# Reading a Charged, Greasy Epitope: Nanobody Mutations against Csm2

Our target is Csm2, a CRISPR type III A-associated protein from Bacteria candidate phyla; proteins of this family are small subunits of an RNA-guided complex that defends microbes against foreign genetic material. The binder is a nanobody, a single antibody domain that reads its target mainly through three loops: CDR1, CDR2 and CDR3. Nothing described here has been made or assayed: the structures and the binding outcomes alike are computed.

Target sequence: MITKIGFNAVEVQNAAAEYEKVELPKEYRELMDGISRIMSPFVDMSDMAIRGFIFRAIIEWQKRKNKKVAIVLDLSPQERQQMMKQGLDILQEMLAKILKTPSDKQKLQKAVDMAYSAYLHKLMPKKS

Starting nanobody: QVQLVESGGGLVQAGGSLRLSCAVSGRTSSVDSMGWFRQAPGKEREFVAGIIKSFDTYYVADSAKGRFTISRDNAKNSVYLQMDSLKPEDTALYYCAAADKMLFSGYYDPDKYNYWGQGTQVTVSS

Co-folded model of the target and the binder:
Amino acid sequence: MITKIGFNAVEVQNAAAEYEKVELPKEYRELMDGISRIMSPFVDMSDMAIRGFIFRAIIEWQKRKNKKVAIVLDLSPQERQQMMKQGLDILQEMLAKILKTPSDKQKLQKAVDMAYSAYLHKLMPKKS
Amino acid sequence: QVQLVESGGGLVQAGGSLRLSCAVSGRTSSVDSMGWFRQAPGKEREFVAGIIKSFDTYYVADSAKGRFTISRDNAKNSVYLQMDSLKPEDTALYYCAAADKMLFSGYYDPDKYNYWGQGTQVTVSS
């Protein structure tokens, strides 16, 4: 039995409502599907809210790179992997700030680490 | 229930500037993306520039990059297209369009926009 990590309800609702209005490229929608599926057992929020926070983390990553470009990105494979690693770190930062229980921060870090590990395994094509 | 009215079109010499305005009324809170499109006679509508309201994110078509700037004025519920270094090829009917989604993709596709103005003519003479 895994007790899901709890978060501020208003912030969770706001993230979900925001994401309902977002139109992303197929590649990014598929990425969010994968991350959301992995994180869903650990976090007490809807799939739409999980995706909302992932979306915010990607936007914040772009802002930190001093980019004014839309999320529809001409990223190299290496840049995309950097975005994923650093973007999930930003997601951890964002979610940690709205934890109901601050001691859940390490449990949250484990969930984020699992998502990154699974992303690397599933989204990196095998080379023959 | 969103109404868009363009203004600011006209005749201008090549190399000149124009500023188009789009006044937005009605249910303005439902508008999350705005775009400028243009259509020359015998051609399809083409994307010129767009903006996502919530994130101040903007896009400019390659043909307009470096020459056109999209901006907004929330107090006036208006979106602007500043057009500099105009060329005869920019001659077209310019339309303002709005969508009730944040278009991080498909912003160039007219079918993604819910509301349209009637257009303002821009004519660039050589």

Residues are numbered sequentially along each chain as shown, not by an antibody scheme.

The site poses a mixed chemical problem. The target offers a greasy surface, with V22, L24, F55, I59 and I71, but charged side chains sit among these residues: E18, K21, E23 and K68. A binder must bury oil without stranding charge.

In the starting model, CDR3 does most of the work. Binder F104 reaches into the greasy surface, M102 and L103 sit beside it, and the backbone of this stretch hydrogen-bonds to the target. CDR2 covers the helix side through F55, and CDR1 contributes D32. Note that both chains have an F55, so we always say whose we mean.

Each mutant below is compared with the reference, meaning the best design so far. Pause at each heading and guess the outcome before reading on.

## L103E

L103E seems to diminish predicted affinity, and by a large margin, so the starting design remains the reference. L103 is a CDR3 residue whose side chain rests against target E23. With glutamate in its place, the model no longer settles on a reliable placement for the residue. A likely reason is charge: the mutation sets one acid next to another.

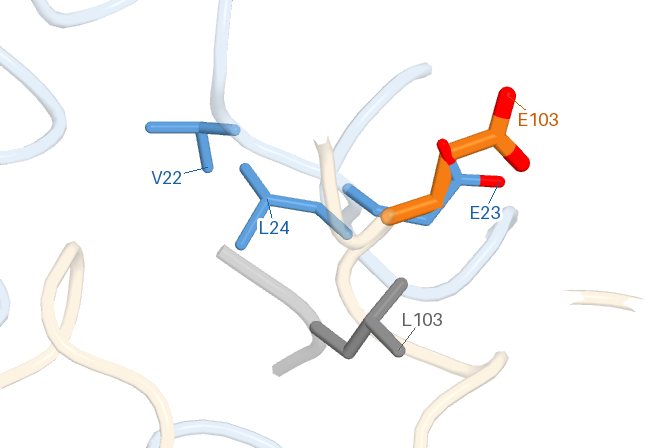
Close-up of L103E laid onto the earlier design's pose, with the old side chain in gray, the new one in orange and target residues V22, E23 and L24 in blue. The close-ups each come from a single predicted structure, whose polar contacts are dashed; only those that persist from model to model count as bonds in the text.

## D32N

Our model suggests that D32N enhances recognition of the target, and the mutant becomes the new reference. This is a puzzle worth pausing on. In CDR1, D32 forms a salt bridge with target K21; N32 has lost the charge and makes only marginal contact with that lysine. Binder Y58 also loses its contact with target K68. The contacts do not explain the gain.

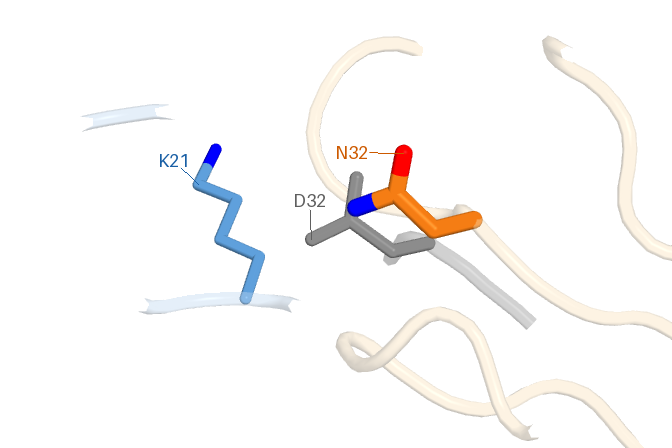
Close-up of D32N beside target K21.

## F104V

In the F104V variant, the predicted interaction with the target is weakened, and the reference stays as it is. F104 sits in CDR3 against target V22, L24, F55 and I59. V104 keeps the backbone hydrogen bond to E23 and still touches L24 and F55, with a new contact to I71, but it gives up V22 and I59. Valine is probably too small to cover the same greasy surface.

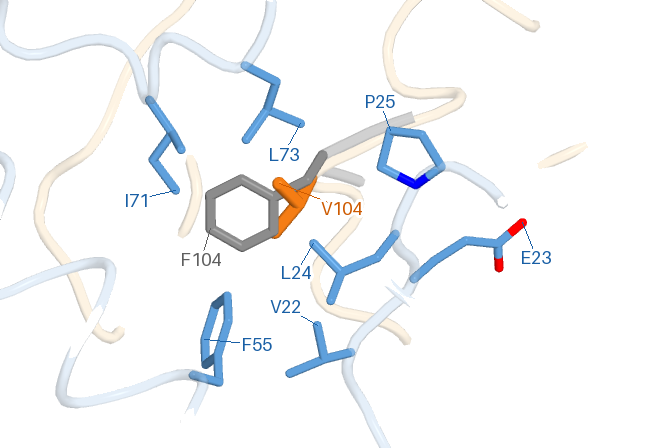
Close-up of F104V among target residues V22, E23, L24, P25, F55, I71 and L73.

## L103P

Introducing L103P will, by prediction, lower binding to the target by a large margin; the reference is unchanged. We are back at the CDR3 leucine that leans on target E23. P103, like the glutamate tried earlier, has no dependable placement in the model. Charge cannot be the issue this time. Proline is rigid and restricts the backbone, which may not suit this loop.

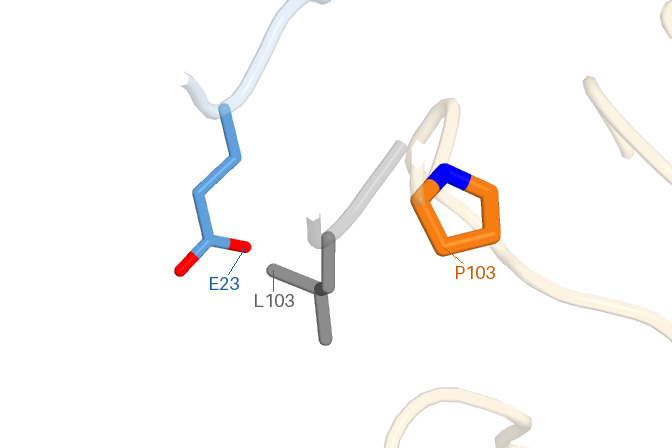
Close-up of L103P beside target E23.

## M102E

So here's the deal with the M102E variant: it is predicted to bind the target worse, and the reference holds. M102, in CDR3, lays its side chain against target V22 while its backbone hydrogen-bonds to K21 and E23. For E102 the model offers no trustworthy arrangement, so we cannot say which of these contacts survive. Swapping an oily side chain for a charged one is a plausible cause, since V22 offers glutamate no charge to pair with.

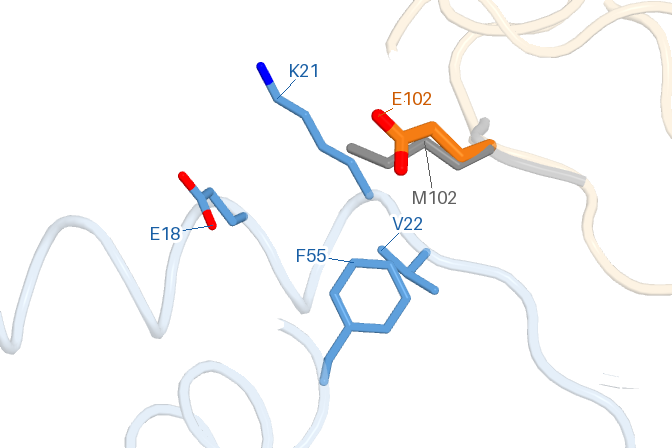
Close-up of M102E near target residues E18, K21, V22 and F55.

## F55Y and K101R

Where F55Y and K101R are made together, this binder's predicted affinity climbs, and the double mutant becomes the reference. In CDR2, Y55 keeps the old contacts with target F55 and I59 and adds a hydrogen bond to E18. In CDR3, K101 already hydrogen-bonds to the backbone of E20 and lies along K21; R101 keeps both, also reaches the backbone of V22, and forms a salt bridge with E23. Both changes add polar contacts, but this mutant alone cannot tell us how to share the credit.

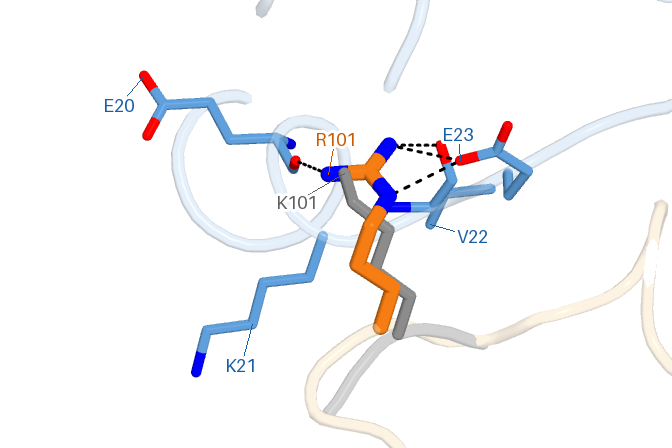
Close-up of the K101R half of the double mutant, with target residues E20, K21, V22 and E23.

## F104L and K112N

Together, F104L and K112N seem to diminish predicted affinity, and the loss is large; the reference stands. L104 retains the backbone hydrogen bond to target E23 and the contacts with L24, F55 and I71, but loses V22 and I59. Meanwhile K112, also in CDR3, gives up its salt bridge with E23, and N112 finds no lasting partner on the target. Lost greasy contact and lost charge pairing may both contribute, and we cannot separate them.

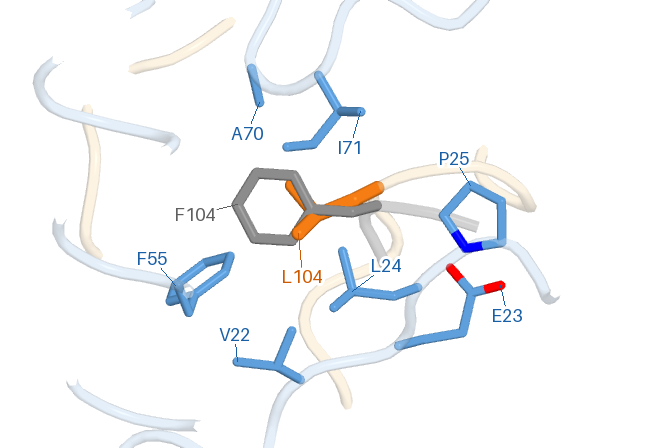
Close-up of the F104L half of the double mutant, with target residues V22, E23, L24, P25, F55, A70 and I71.

## S105W

Our model suggests that S105W hinders recognition of the target, and strongly so, leaving the reference in place. S105 is a small CDR3 residue that touches target P25 and hydrogen-bonds to E23 through its backbone. W105 keeps that bond and spreads over E23, L24 and P25, yet the extra contact brings no predicted benefit. Elsewhere, binder T57 loses its contact with A70. Tryptophan's bulk may simply be poorly accommodated here.

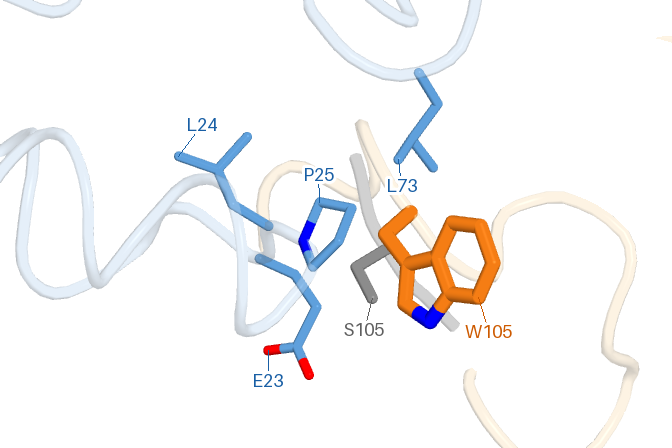
Close-up of S105W near target residues E23, L24, P25 and L73.

## F104I

In the F104I variant, the predicted interaction with the target is weakened substantially, so we keep the reference. I104 holds on to the backbone hydrogen bond with target E23 and to L24, F55 and I71, and picks up L73. What disappears is contact with V22 and I59, the same pair that valine and leucine failed to hold. Isoleucine is greasy enough, but it lacks the size and flat ring of phenylalanine.

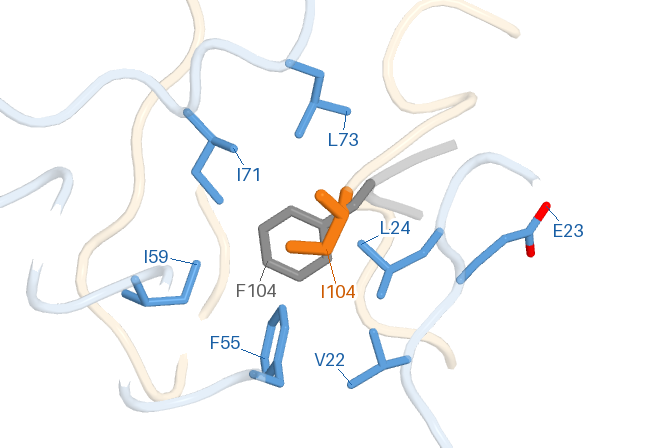
Close-up of F104I among target residues V22, E23, L24, F55, I59, I71 and L73.

## Y55F

Introducing Y55F will, by prediction, lower binding to the target; the reference keeps its tyrosine. This mutation reverses half of the earlier CDR2 and CDR3 pair while leaving R101 in place. F55 still covers target F55 and I59, but the hydrogen bond to E18 is gone. Phenylalanine differs from tyrosine only by the missing hydroxyl, so that group probably earns its place, at least alongside R101.

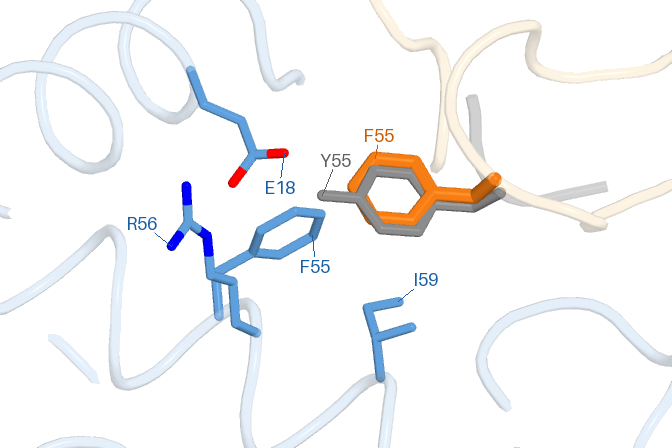
Close-up of Y55F near target residues E18, F55, R56 and I59.

## S54K

So here's the deal with the S54K variant: it is predicted to bind the target better, and it becomes the new reference. S54, in CDR2, has no lasting contact with the target. K54 forms a salt bridge with E18, though it also lies near R56, which carries the same positive charge. The attraction to the glutamate presumably outweighs that repulsion.

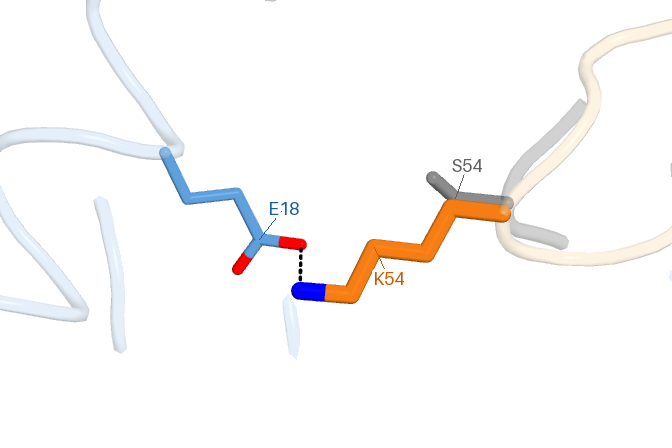
Close-up of S54K beside target E18.

## Y108S

Where Y108S is made, this binder's predicted affinity is preserved, and the reference is not replaced. Y108 belongs to CDR3 but makes no lasting contact with the target, and neither does S108. The natural inference is that this side chain matters little to binding. One loose end remains: binder T57 loses its contact with target V69, including a hydrogen bond to the V69 backbone, without any visible penalty.

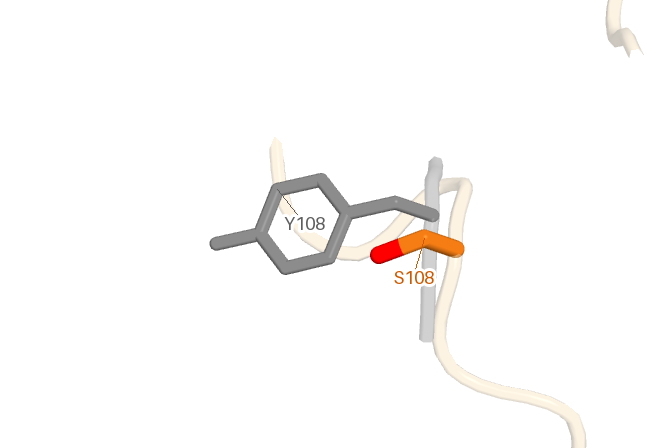
Close-up of Y108S, with no target residue close enough to be drawn.

## Y55K

Y55K seems to diminish predicted affinity, so the reference stays. In CDR2, Y55 hydrogen-bonds to target E18 and also covers F55 and I59. K55 forms its own salt bridge with E18 and still touches F55, but loses I59. Neighboring K54 no longer pairs with E18, and T57 drops its hydrogen bond to the V69 backbone. The new charge pairing seems not to make up for the aromatic ring, especially as a lysine next door already supplied one.

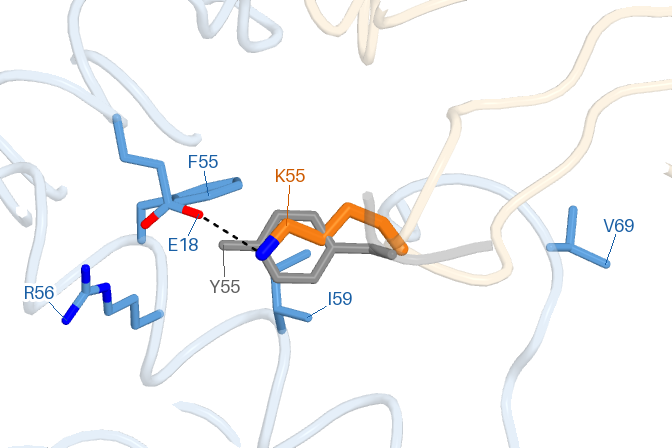
Close-up of Y55K near target residues E18, F55, R56, I59 and V69.

## Y55M

Our model suggests that Y55M hinders recognition of the target, this time by a large margin; the reference is retained. M55 still reaches target I59, but the contact with F55 and the hydrogen bond to E18 both vanish. Nearby, T57 exchanges its bond to the V69 backbone for one to Q62, and K54 moves clear of R56. Methionine is greasy and flexible, but it has neither tyrosine's ring nor its hydroxyl.

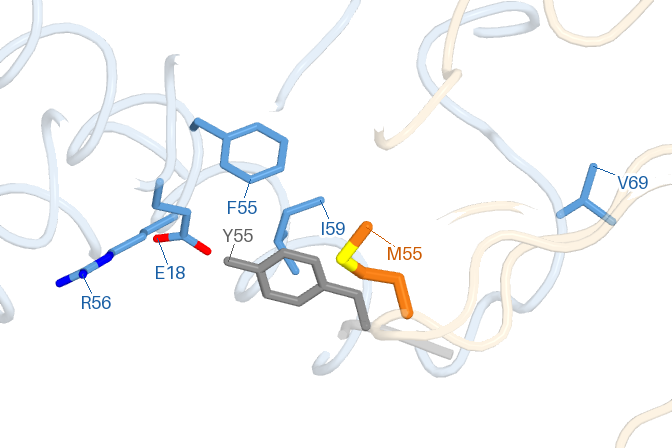
Close-up of Y55M near target residues E18, F55, R56, I59 and V69.

## F104V, on the updated reference

In this second F104V variant, the predicted interaction with the target is weakened, and by a wide margin; the reference survives. The mutation is familiar, but the surroundings now include Y55, R101 and K54. V104 keeps its backbone hydrogen bond to target E23 and its contacts with L24 and F55, while V22, I59 and I71 are all lost. T57 also gives up its bond to the V69 backbone. As before, valine is probably too small.

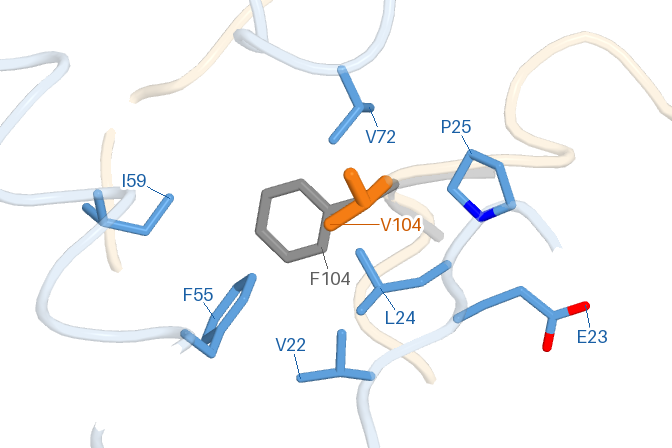
Close-up of F104V on the updated reference, with target residues V22, E23, L24, P25, F55, I59 and V72.

## S105I

Introducing S105I will, by prediction, lower binding to the target, and the reference remains. In CDR3, S105 touches target L24 and P25 and makes a backbone hydrogen bond to E23. I105 touches E23, L24 and P25, but that backbone bond is lost. As with tryptophan, more side chain at this position brings no predicted gain; the added bulk may again be the trouble.

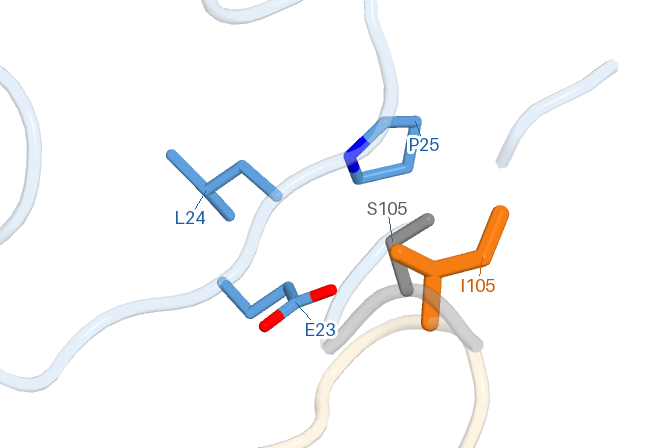
Close-up of S105I near target residues E23, L24 and P25.

## Y58L

So here's the deal with the Y58L variant: it is predicted to bind the target about the same, so the reference does not change. Y58, in CDR2, rests against target K68, and L58 has no lasting contact at all. Two small shifts accompany the loss: Y55 gains contact with V69, and K54 no longer crowds R56. These may offset the missing tyrosine, or its contact with K68 may have been worth little.

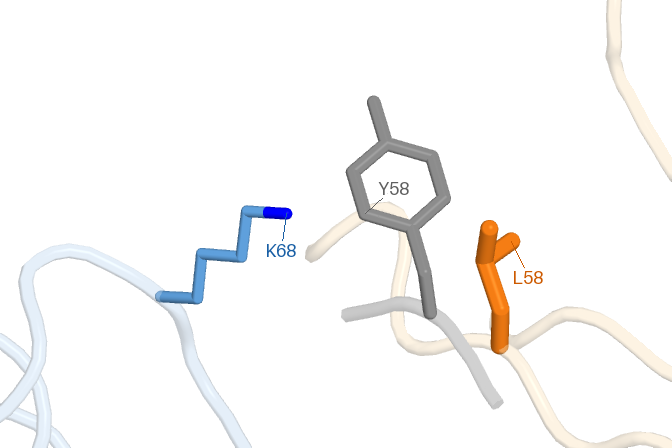
Close-up of Y58L beside target K68.

## T57W

Where T57W is made, this binder's predicted affinity slips, and the reference stands. T57, in CDR2, touches target V69 and hydrogen-bonds to its backbone. W57 covers more greasy surface, reaching I59, V69 and A70, but cannot keep that hydrogen bond. The lost polar contact is one possible reason; tryptophan's size is another.

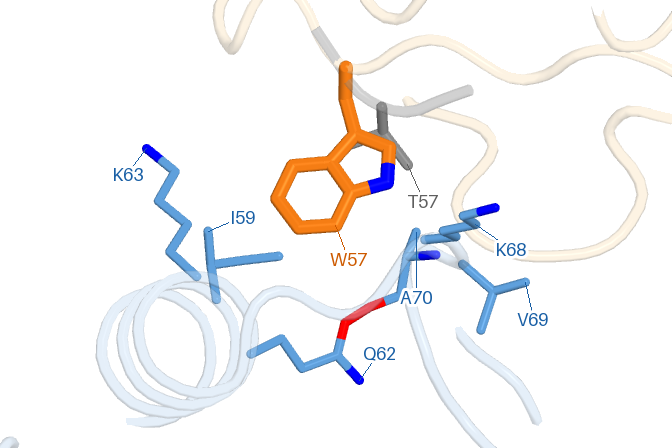
Close-up of T57W near target residues I59, Q62, K63, K68, V69 and A70.

## The design we end with

The best design is the reference set by S54K. It carries D32N, S54K, F55Y and K101R, and is predicted to bind far better than the starting nanobody. Its modelled interface deserves moderate confidence, not certainty.

Final nanobody: QVQLVESGGGLVQAGGSLRLSCAVSGRTSSVNSMGWFRQAPGKEREFVAGIIKKYDTYYVADSAKGRFTISRDNAKNSVYLQMDSLKPEDTALYYCAAADRMLFSGYYDPDKYNYWGQGTQVTVSS

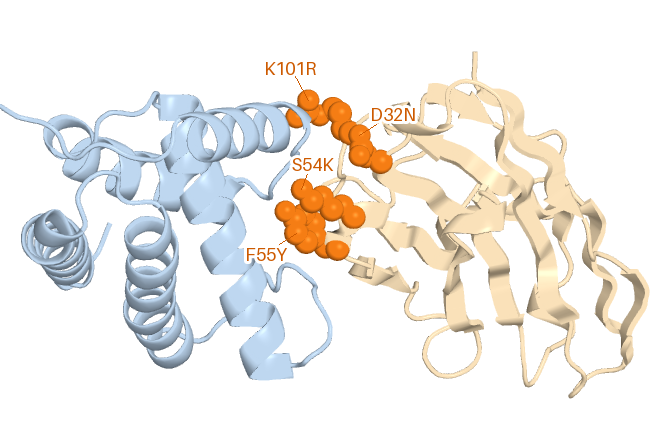
The whole final complex, with the target in pale blue, the binder in pale orange and the side chains that differ from the start as orange spheres.

## What this target wants from a binder

The predictions favor a large aromatic side chain at the center of CDR3. Binder F104 spans target V22, L24, F55, I59 and I71, and every smaller aliphatic replacement loses V22 and I59 and is predicted to bind worse. Leucine was tried only alongside K112N, so its own cost is uncertain.

At position 55 in CDR2, the predictions favor a side chain that is both aromatic and polar. Tyrosine covers target F55 and I59 while hydrogen-bonding to E18. Phenylalanine loses the bond, lysine loses I59, and methionine loses both the bond and the contact with F55; all are predicted to be worse.

Positive charge suits the target's acids when it is well placed. K54 pairs with E18 and comes with a predicted gain. R101 pairs with E23, but it arrived together with Y55, so its separate value is unproven. K112 also pairs with E23, and its loss was tested only alongside F104L.

Around F104, CDR3 looks demanding. The predictions favor keeping the greasy side chains of M102 and L103: glutamate fails at both, and proline fails at 103. At 105 they favor small serine over bulky tryptophan or isoleucine. At 57, in CDR2, threonine is favored over tryptophan.

Other positions look more forgiving. Y58L and Y108S leave predicted binding about the same, so these are reasonable places to change residues for other purposes.

Finally, keep D32N in mind. Losing a salt bridge to K21 came with a predicted gain that the contacts do not explain. Adding up contacts is a useful guide to this surface, but not a complete one.